Biochemist: The target is the chromosome partitioning protein ParA from Dethiosulfatarculus sandiegensis, possibly just one domain of it.

Target sequence: MVSLMPMKYEIIAVGNLKGGTGKTTIAVNLACALNAYLVDADAGQNSAAVWLEKGNLPIKGESLPLGSSLEAWVRQVAGINHRPLVLDLPPALGEVTTAALFIADLLLVPITPSGIDLQATIPTLEMLRRVRERRRERDGSPHCVLVPSKVDARTANGRDLPAVLKGFRKMVGPEISQRVAFVDSFTEGQWVGDFAPGSQAHQEIMTLARKARR

Starting minibinder, 93 residues: MKGREMTPEEEKAGEELTRILMKHPKLHARLIDLYEFLVDEAKKQGKSKEEAERLASSTAFLKFNRKILKLLPGASPKTVTLKVKALLKKANQ

Predicted structure:
């Protein structure tokens, strides 16, 4: 709030190739915390667009799935002047995800504690490596943060998530726990900052937002 | 090998997209990198350079920005934007 300095990350992509990782919950709540413009690029579920249509989010956004061509999609995204921009990506490594990785400053990868989810992340990380090698900036961007998602520390999978991610330690960011407030806020068309201010869910989103600002 | 001449409509469309992208110099440079990546991927699949370029972007956008890429390989996003601005100024004279 006090700092209106330019954000380090102007375009933030949120994606993973497997559904059920909390991707849209994170994308919507993060966009609200950042006062971002939200792009729902996921034609299949449209969950972010449905959330926006309920009308209780304090941000603007739109549905922009891949249409007739990648060029059309790029033109539409390029025409959005608001920053930051949060892109809720489809669960596929197609043209939209490839383009998003080329234009993003930061990629957030929600990961649940299942071994299948970790394996599903590898193709995204490999594409990210290829993008980093190709972009002329050559400064290690886009940056990547793995977001442990839907963590329940009472289960063996939840307690093991940090250890399973040991090989990716430098990439692991703040976790977003399994919490009823995320489900209930969606039902009300709100983000957790309005639905349950001061809650653990709200604080987890704000911690992630501080990471995304820096 | 020389490419075909752009129509006035194609040239205008390429200029309009480029003007939008000048507001976002990092985005502009990254989109050029994206289209070059897509061209290279198509060439690895056996397509000619001309076919790959046609598949990767509209002819107007790629042709307009290839002049910049040819002159400034590896240039920073800021330098790309400055050169694109200069080219657009000439086109409007």
């Amino acid at each position: 709030m006090v700092s209106l300095m330019p954000m380090k990350y102007e375009i933030i992509a949120v994606g993973n190739l497997k559904g059920g990782t909390g991707k849209t919950t994170i994308a919507v709540n993060l966009a609200c915390a950042l006062n971002a413009y939200l792009v729902d690029a996921d034609a299949g579920q449209n969950s972010a667009a449905v959330w926006l249509e309920k009308g209780n989010l304090p941000i603007k956004g739109e549905s922009l799935p891949l249409g007739s061509s990648l060029e059309a999609w790029v033109r539409q995204v390029a025409g959005i002047n608001h920053r930051p921009l949060v892109l809720d990506l489809p669960p596929a490594l197609g043209e939209v995800t490839t383009a998003a990785l080329f234009i993003a400053d930061l990629l957030l990868v929600p990961i649940t504690p299942s071994g299948i989810d970790l394996q599903a992340t590898i193709p995204t990380l490999e594409m990210l490596r290829r993008v980093r090698e190709r972009r002329r900036e050559r400064d290690g961007s886009p940056h990547c943060v793995l977001v442990p998602s839907k963590v329940d520390a009472r289960t063996a999978n939840g307690r093991d998530l940090p250890a399973v991610l040991k090989g990716f330690r430098k990439m692991v960011g703040p976790e977003i726990s399994q919490r009823v407030a995320f489900v209930d806020s969606f039902t009300e068309g709100q983000w957790v900052g309005d639905f349950a201010p001061g809650s653990q869910a709200h604080q987890e989103i704000m911690t992630l937002a501080r990471k995304a600002r820096r | 090998m020389k490419g075909r001449e752009m129509t006035p409509e194609e040239e205008k469309a390429g200029e309009e997209l480029t003007r939008i992208l000048m507001k976002h110099p990092k985005l502009h440079a990254r989109l050029i990198d994206l289209y070059e990546f897509l061209v290279d991927e198509a060439k690895k699949q056996g397509k000619s350079k001309e076919e790959a370029e046609r598949l990767a972007s509209s002819t107007a956008f790629l042709k307009f920005n290839r002049k910049i890429l040819k002159l400034l390989p590896g240039a920073s996003p800021k330098t790309v934007t400055l050169k694109v601005k200069a080219l657009l100024k000439k086109a409007n004279q």

What is the site like?

Structural biologist: The target offers a nonpolar helical patch, including L70, V74, A78, A99, F102 and I103, bordered by arginines and acidic residues. The binder covers it mainly with helix 2, assisted by helix 1. All structures and binding outcomes here are computed, not measured.

Biochemist: Each step modifies the incumbent, the best design so far. Does R66Q bind more tightly than the starting design?

Structural biologist: No, predicted binding is weaker. Neither arginine nor glutamine at this helix 3 position holds a steady target contact. The pose shifts and the binder's I20 gains packing on the target's G79, but the contacts don't explain the loss.

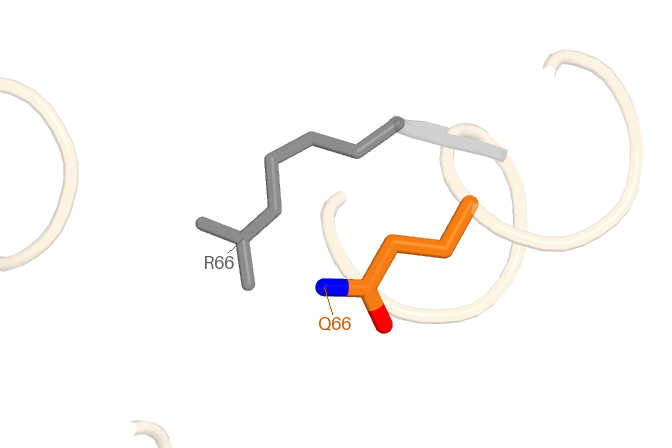
R66Q, with the old binder laid onto the new pose and no target residue near enough to draw; close-ups show old side chains gray, new ones orange and target residues blue. Throughout, dashed lines are the polar contacts of just the one model drawn; the text follows the consensus of the predictions, so the two can differ.

Biochemist: Does A13E+H24R+Y35F weaken or strengthen the association?

Structural biologist: Neither, by prediction. The binder's loop residue H24 hydrogen-bonds to the target's N81 and R83. Arginine bonds to the N81 backbone and still packs on R83, though it brings like charges together. F35 rests on the target's L70, whereas tyrosine only grazed E71 and V74. Position 13 brushes the target's R75 either way. The incumbent stays.

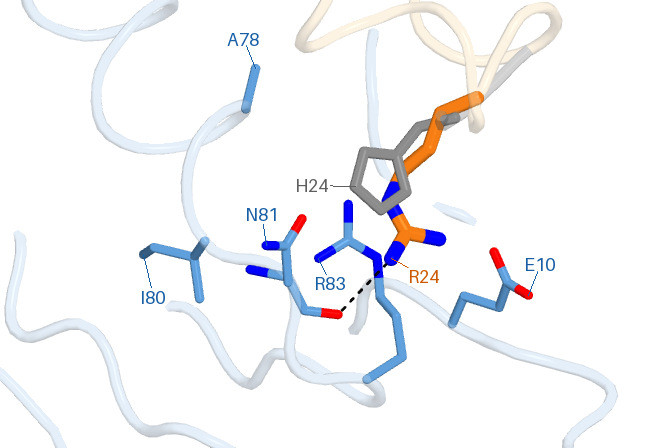
H24R beside target residues I80, N81 and R83.

Biochemist: Is it fair to say R30F+Y35V+E36Q outperforms the incumbent?

Structural biologist: No, it is predicted to do far worse, with no reliable pose. The binder's R30, in helix 2, packs on the target's F102, I103 and R135, hydrogen-bonds to the I103 backbone and forms salt bridges with D105 and E137. Phenylalanine cannot supply those polar bonds. Positions 35 and 36 had only marginal contacts, so R30F is the likeliest cause, though it isn't isolated.

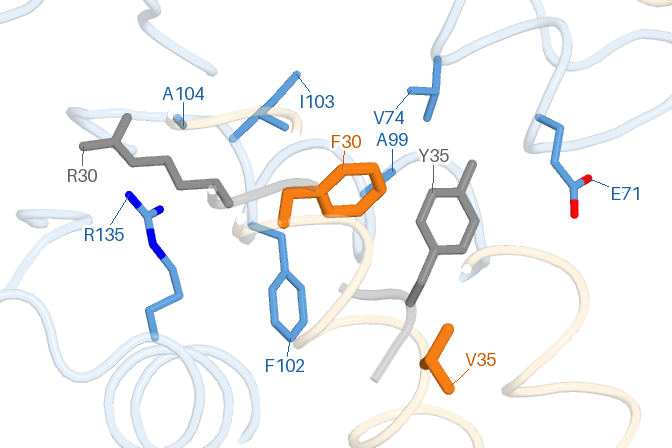
R30F+Y35V among target residues V74, F102, I103 and R135.

Biochemist: Does A29K+L31S+E36D strengthen binding?

Structural biologist: No, modelled binding gets weaker. In helix 2, L31 packs on the target's V74 and I103, while the small, polar serine hardly reaches V74. K29 gains a hydrogen bond to the target's R135 backbone, and position 36 stays peripheral. The pose shifts, adding some packing elsewhere but costing the binder's D33 its packing and backbone hydrogen bond with the target's R136. Lost nonpolar contact plausibly contributes.

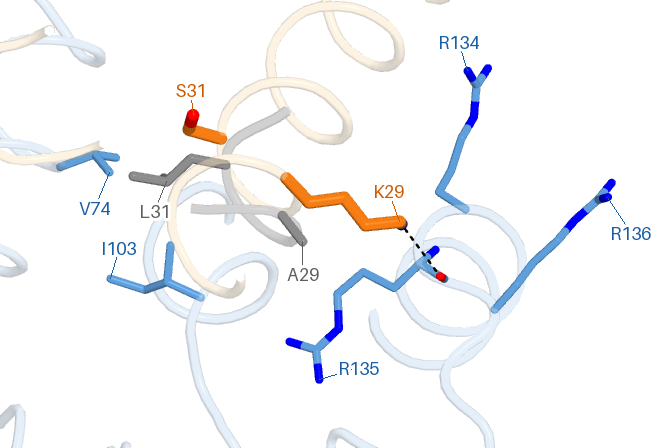
L31S and A29K near target residues V74, I103, R135 and R136.

Biochemist: Does R30F+F37L+P77S bind more tightly than the incumbent?

Structural biologist: No, predicted binding is far weaker, and the binder cannot be placed with confidence. R30's polar bonds are again forfeited. F37 lay against the target's T98, F102, R130 and R134, a surface leucine probably covers less well, and P77 in helix 4 rested on the target's E137. Any of these replacements could matter.

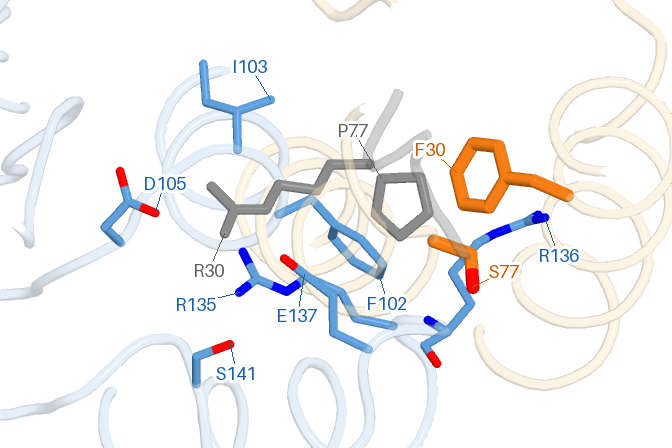
R30F and P77S, laid onto the earlier pose, near target residues F102, D105 and E137.

Biochemist: Does L27R+I32M+E36A weaken or strengthen the association?

Structural biologist: It weakens it greatly in the prediction, leaving no dependable pose. The binder's L27, early in helix 2, sits on the target's A78 and I103. Arginine would push a charge into that nonpolar spot, which seems the likelier problem, since I32 and E36 only skimmed the target's arginine rim.

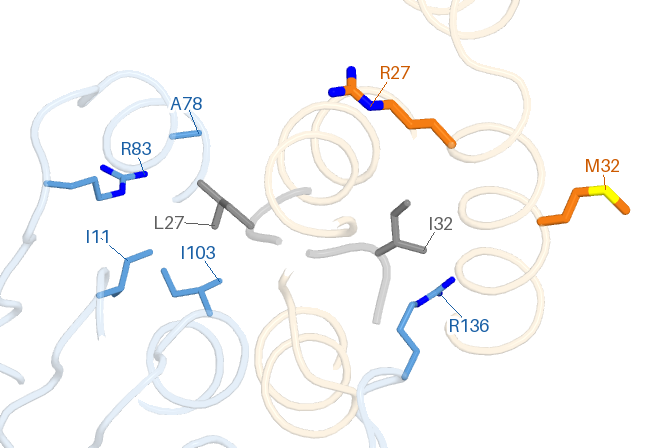
L27R and I32M, laid onto the earlier pose, near target residues A78, I103 and R136.

Biochemist: Would I20L+L34S+K44P outperform the incumbent?

Structural biologist: No, it is expected to fall far short, and its pose is uncertain. The binder's L34 covers the target's T98, A99 and F102, which serine would probably leave exposed. Proline at 44 removes a like-charge pairing with the target's R130 but may disrupt helix 2. I20L reshapes helix 1's contact with the target's A78. These effects can't be separated.

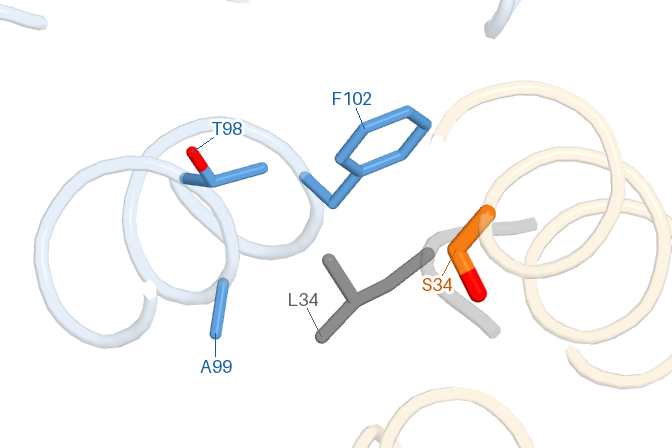
L34S facing target residues T98, A99 and F102.

Biochemist: Does I20T+R30E+A75Y strengthen binding?

Structural biologist: No, computed binding gets much weaker, with no trustworthy pose. Glutamate at 30 would face the target's D105 and E137, presumably turning attraction into repulsion. Threonine at 20 offers less nonpolar surface to the target's A78, and tyrosine adds bulk at a binder loop position that only grazed the target's R136.

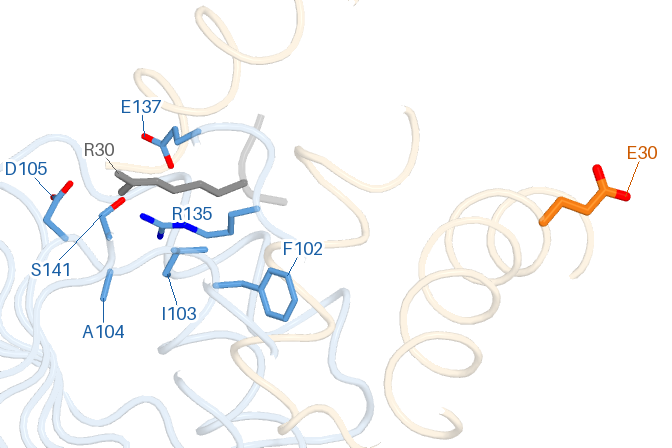
R30E, laid onto the earlier pose, near target residues I103, D105 and E137.

Biochemist: Does R30M+L31I+L72E bind more tightly?

Structural biologist: No, binding is predicted to be far weaker, again without a settled pose. Methionine keeps a long chain at 30 but cannot form salt bridges. L31I changes the shape presented to the target's V74 and I103, and the binder's loop residue L72 had no steady target contact. Every variant lacking R30 fares badly, which suggests it is an anchor, although each carries other replacements.

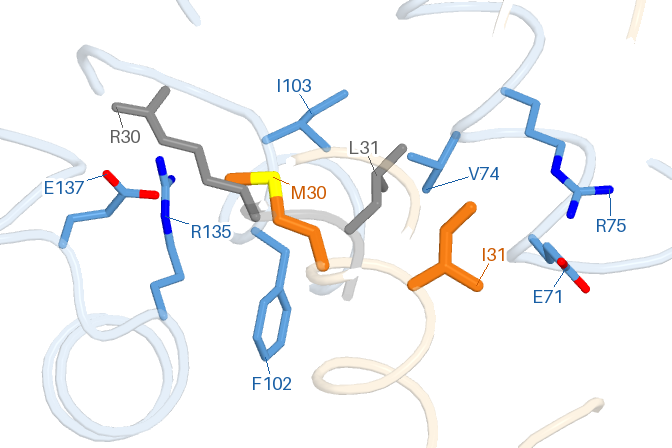
R30M+L31I among target residues V74, F102, I103 and E137.

Biochemist: Does L31F+Y35M+F37Y weaken or strengthen the association?

Structural biologist: Neither, according to the prediction. F31 keeps the target's V74 and trades I103 for E71. Y37 keeps the target's T98, F102 and R134 and trades R130 for M127, while M35 just brushes E71. The binder's E41 loses its salt bridge with R130, but K44's unfavorable proximity to that arginine goes too. Gains and losses may cancel, and the starting design remains the incumbent.

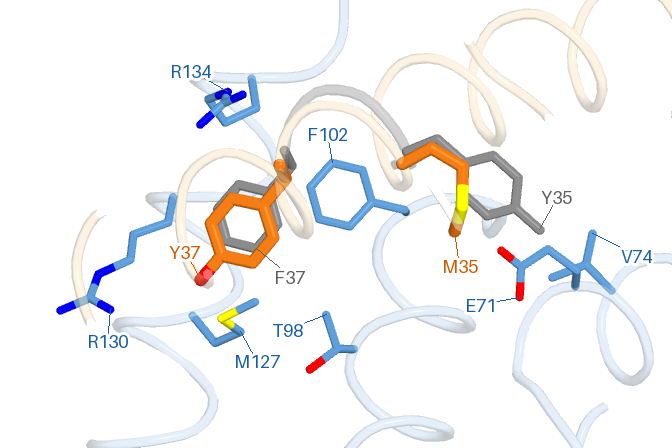
F37Y and Y35M with target residues E71, F102, M127 and R134.

Biochemist: Is it fair to say H24R+Y35F+S58T outperforms the incumbent?

Structural biologist: Yes, it is predicted to, and it becomes the incumbent. R24 again bonds to the target's N81 backbone and packs on R83. F35 grazes the target's L70 and E71, and position 58, in helix 3, grazes E71 as either serine or threonine. H24R+Y35F was neutral alongside A13E, so T58 may help or E13 may have hindered. The contacts don't settle it.

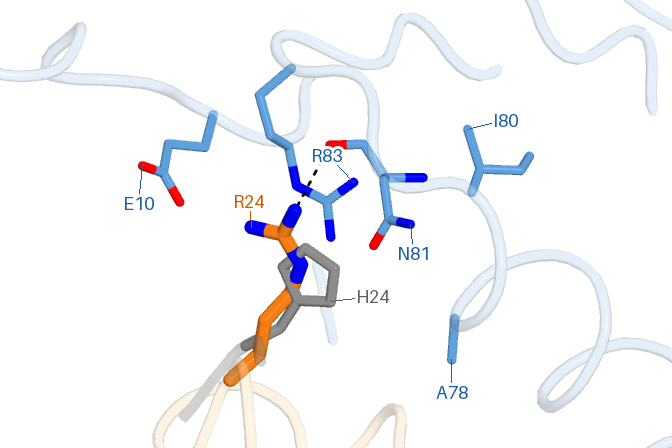
H24R next to target residues A78, N81 and R83.

Biochemist: Does K23N strengthen binding?

Structural biologist: No, predicted binding stays about the same. The helix 1 lysine only skims the target's N81, and asparagine makes no steady contact, so little seems at stake. K23 is kept.

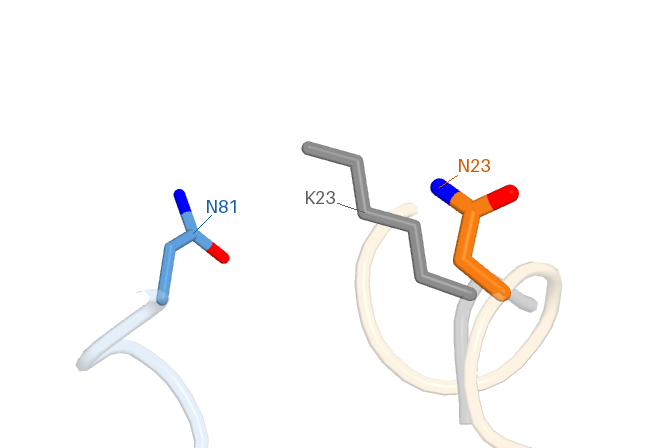
K23N near the target's N81.

Biochemist: Does L17F+L34F+K70E bind more tightly than the incumbent?

Structural biologist: Yes, it is predicted to bind more tightly, and all three replacements carry forward. F34 retains leucine's packing on the target's T98, A99 and F102 and extends to L70 and V74. The binder's L38 now meets L70 too. F17 lies on the target's R75, as leucine did, and the binder's position 70 has no steady contact before or after. Fuller coverage of the nonpolar patch is a plausible reason, though L34F isn't tested alone.

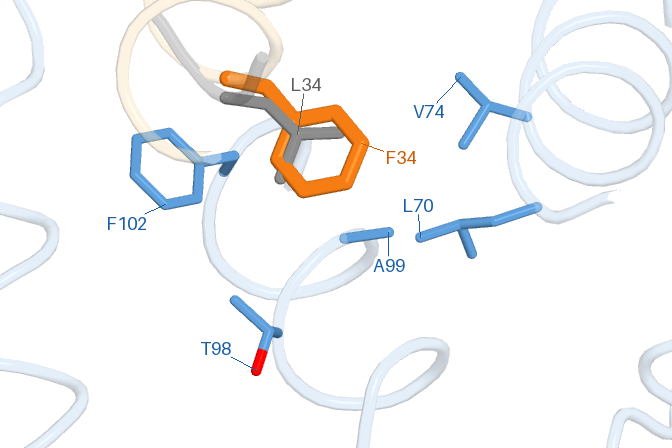
L34F against target residues L70, V74, T98, A99 and F102.

Biochemist: Does L27V+F35W+L38Q weaken or strengthen the association?

Structural biologist: It weakens it in the model. Leucine at 27 packed on the target's A78 and I103, but the shorter valine only grazes I11, R83 and I103. Polar Q38 gives up the target's L70, although W35 reaches it while keeping E71. Helix 1 contacts rearrange, and the binder's T58 loses a hydrogen bond to E71 present in the incumbent. Thinner packing at 27 and 38 may be responsible.

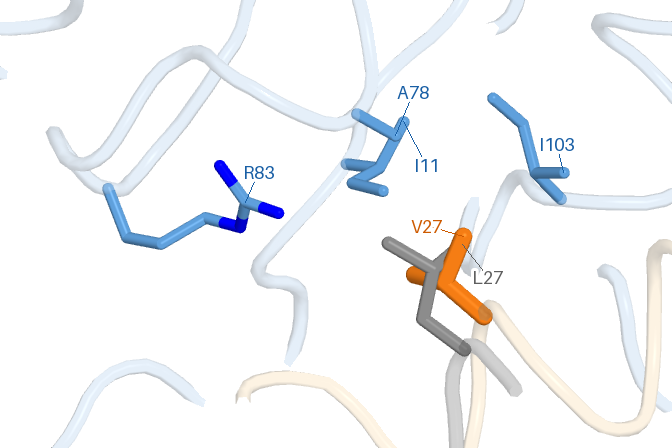
L27V near target residues I11, R83 and I103.

Biochemist: Does L27I outperform the incumbent?

Structural biologist: Yes, the prediction favors it, and this replacement acts alone. Isoleucine keeps the target's A78 and packs on its strand residue I11 instead of I103. The binder's F37 gains the target's M127, while L38 loses L70. Isoleucine branches like valine but retains leucine's size, which may suit this nonpolar spot. It is carried forward.

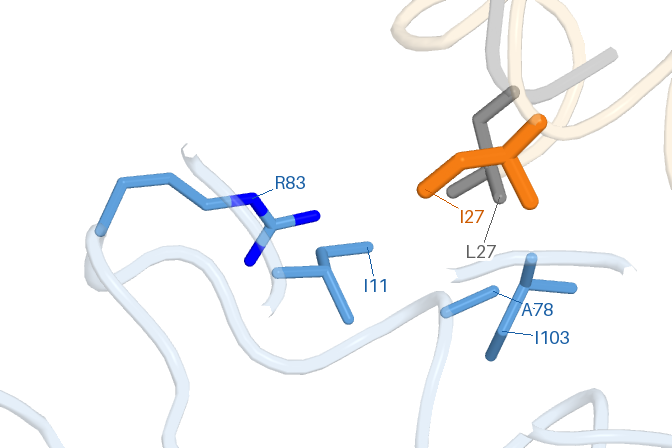
L27I among target residues I11, A78 and I103.

Biochemist: Which design is best overall?

Structural biologist: The one carrying L17F+H24R+L27I+L34F+Y35F+S58T+K70E. Its predicted binding is far better than the starting design's, and its modelled interface is confident.

Final sequence: MKGREMTPEEEKAGEEFTRILMKRPKIHARLIDFFEFLVDEAKKQGKSKEEAERLASTTAFLKFNRKILELLPGASPKTVTLKVKALLKKANQ

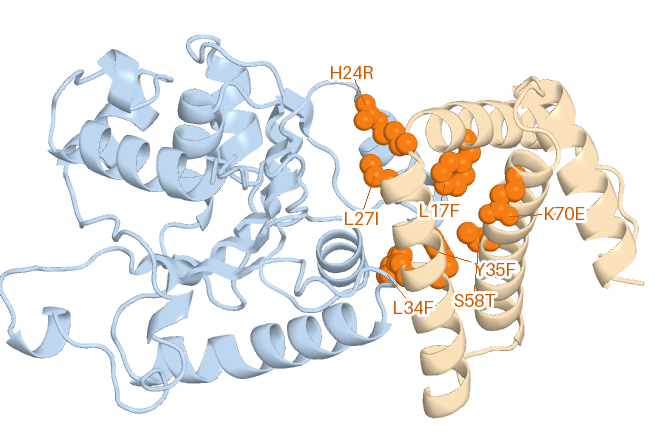
The final complex, with the target pale blue, the binder pale orange and side chains that differ from the start as orange spheres.

Biochemist: What does this target want from a binder?

Structural biologist: The predictions favor substantial nonpolar side chains along helix 2: isoleucine at 27 against the target's I11 and A78, leucine at 31 against V74 and I103, and aromatic rings at 34 and 37 around F102. The binder's F35, F17 and I20 extend that coverage over the target's stretch from L70 to G79.

At the rim, they favor keeping complementary charges, especially the binder's R30 against the target's D105 and E137. The binder's D33, D40 and E41 pair with the target's R136, R134 and R130 respectively, though none is varied here.

They disfavor variants that replace R30 or put small, polar or charged side chains at 27, 31 or 34, with the caveat that those replacements all come in combinations. Even a residue without steady contact can matter, as R66Q shows.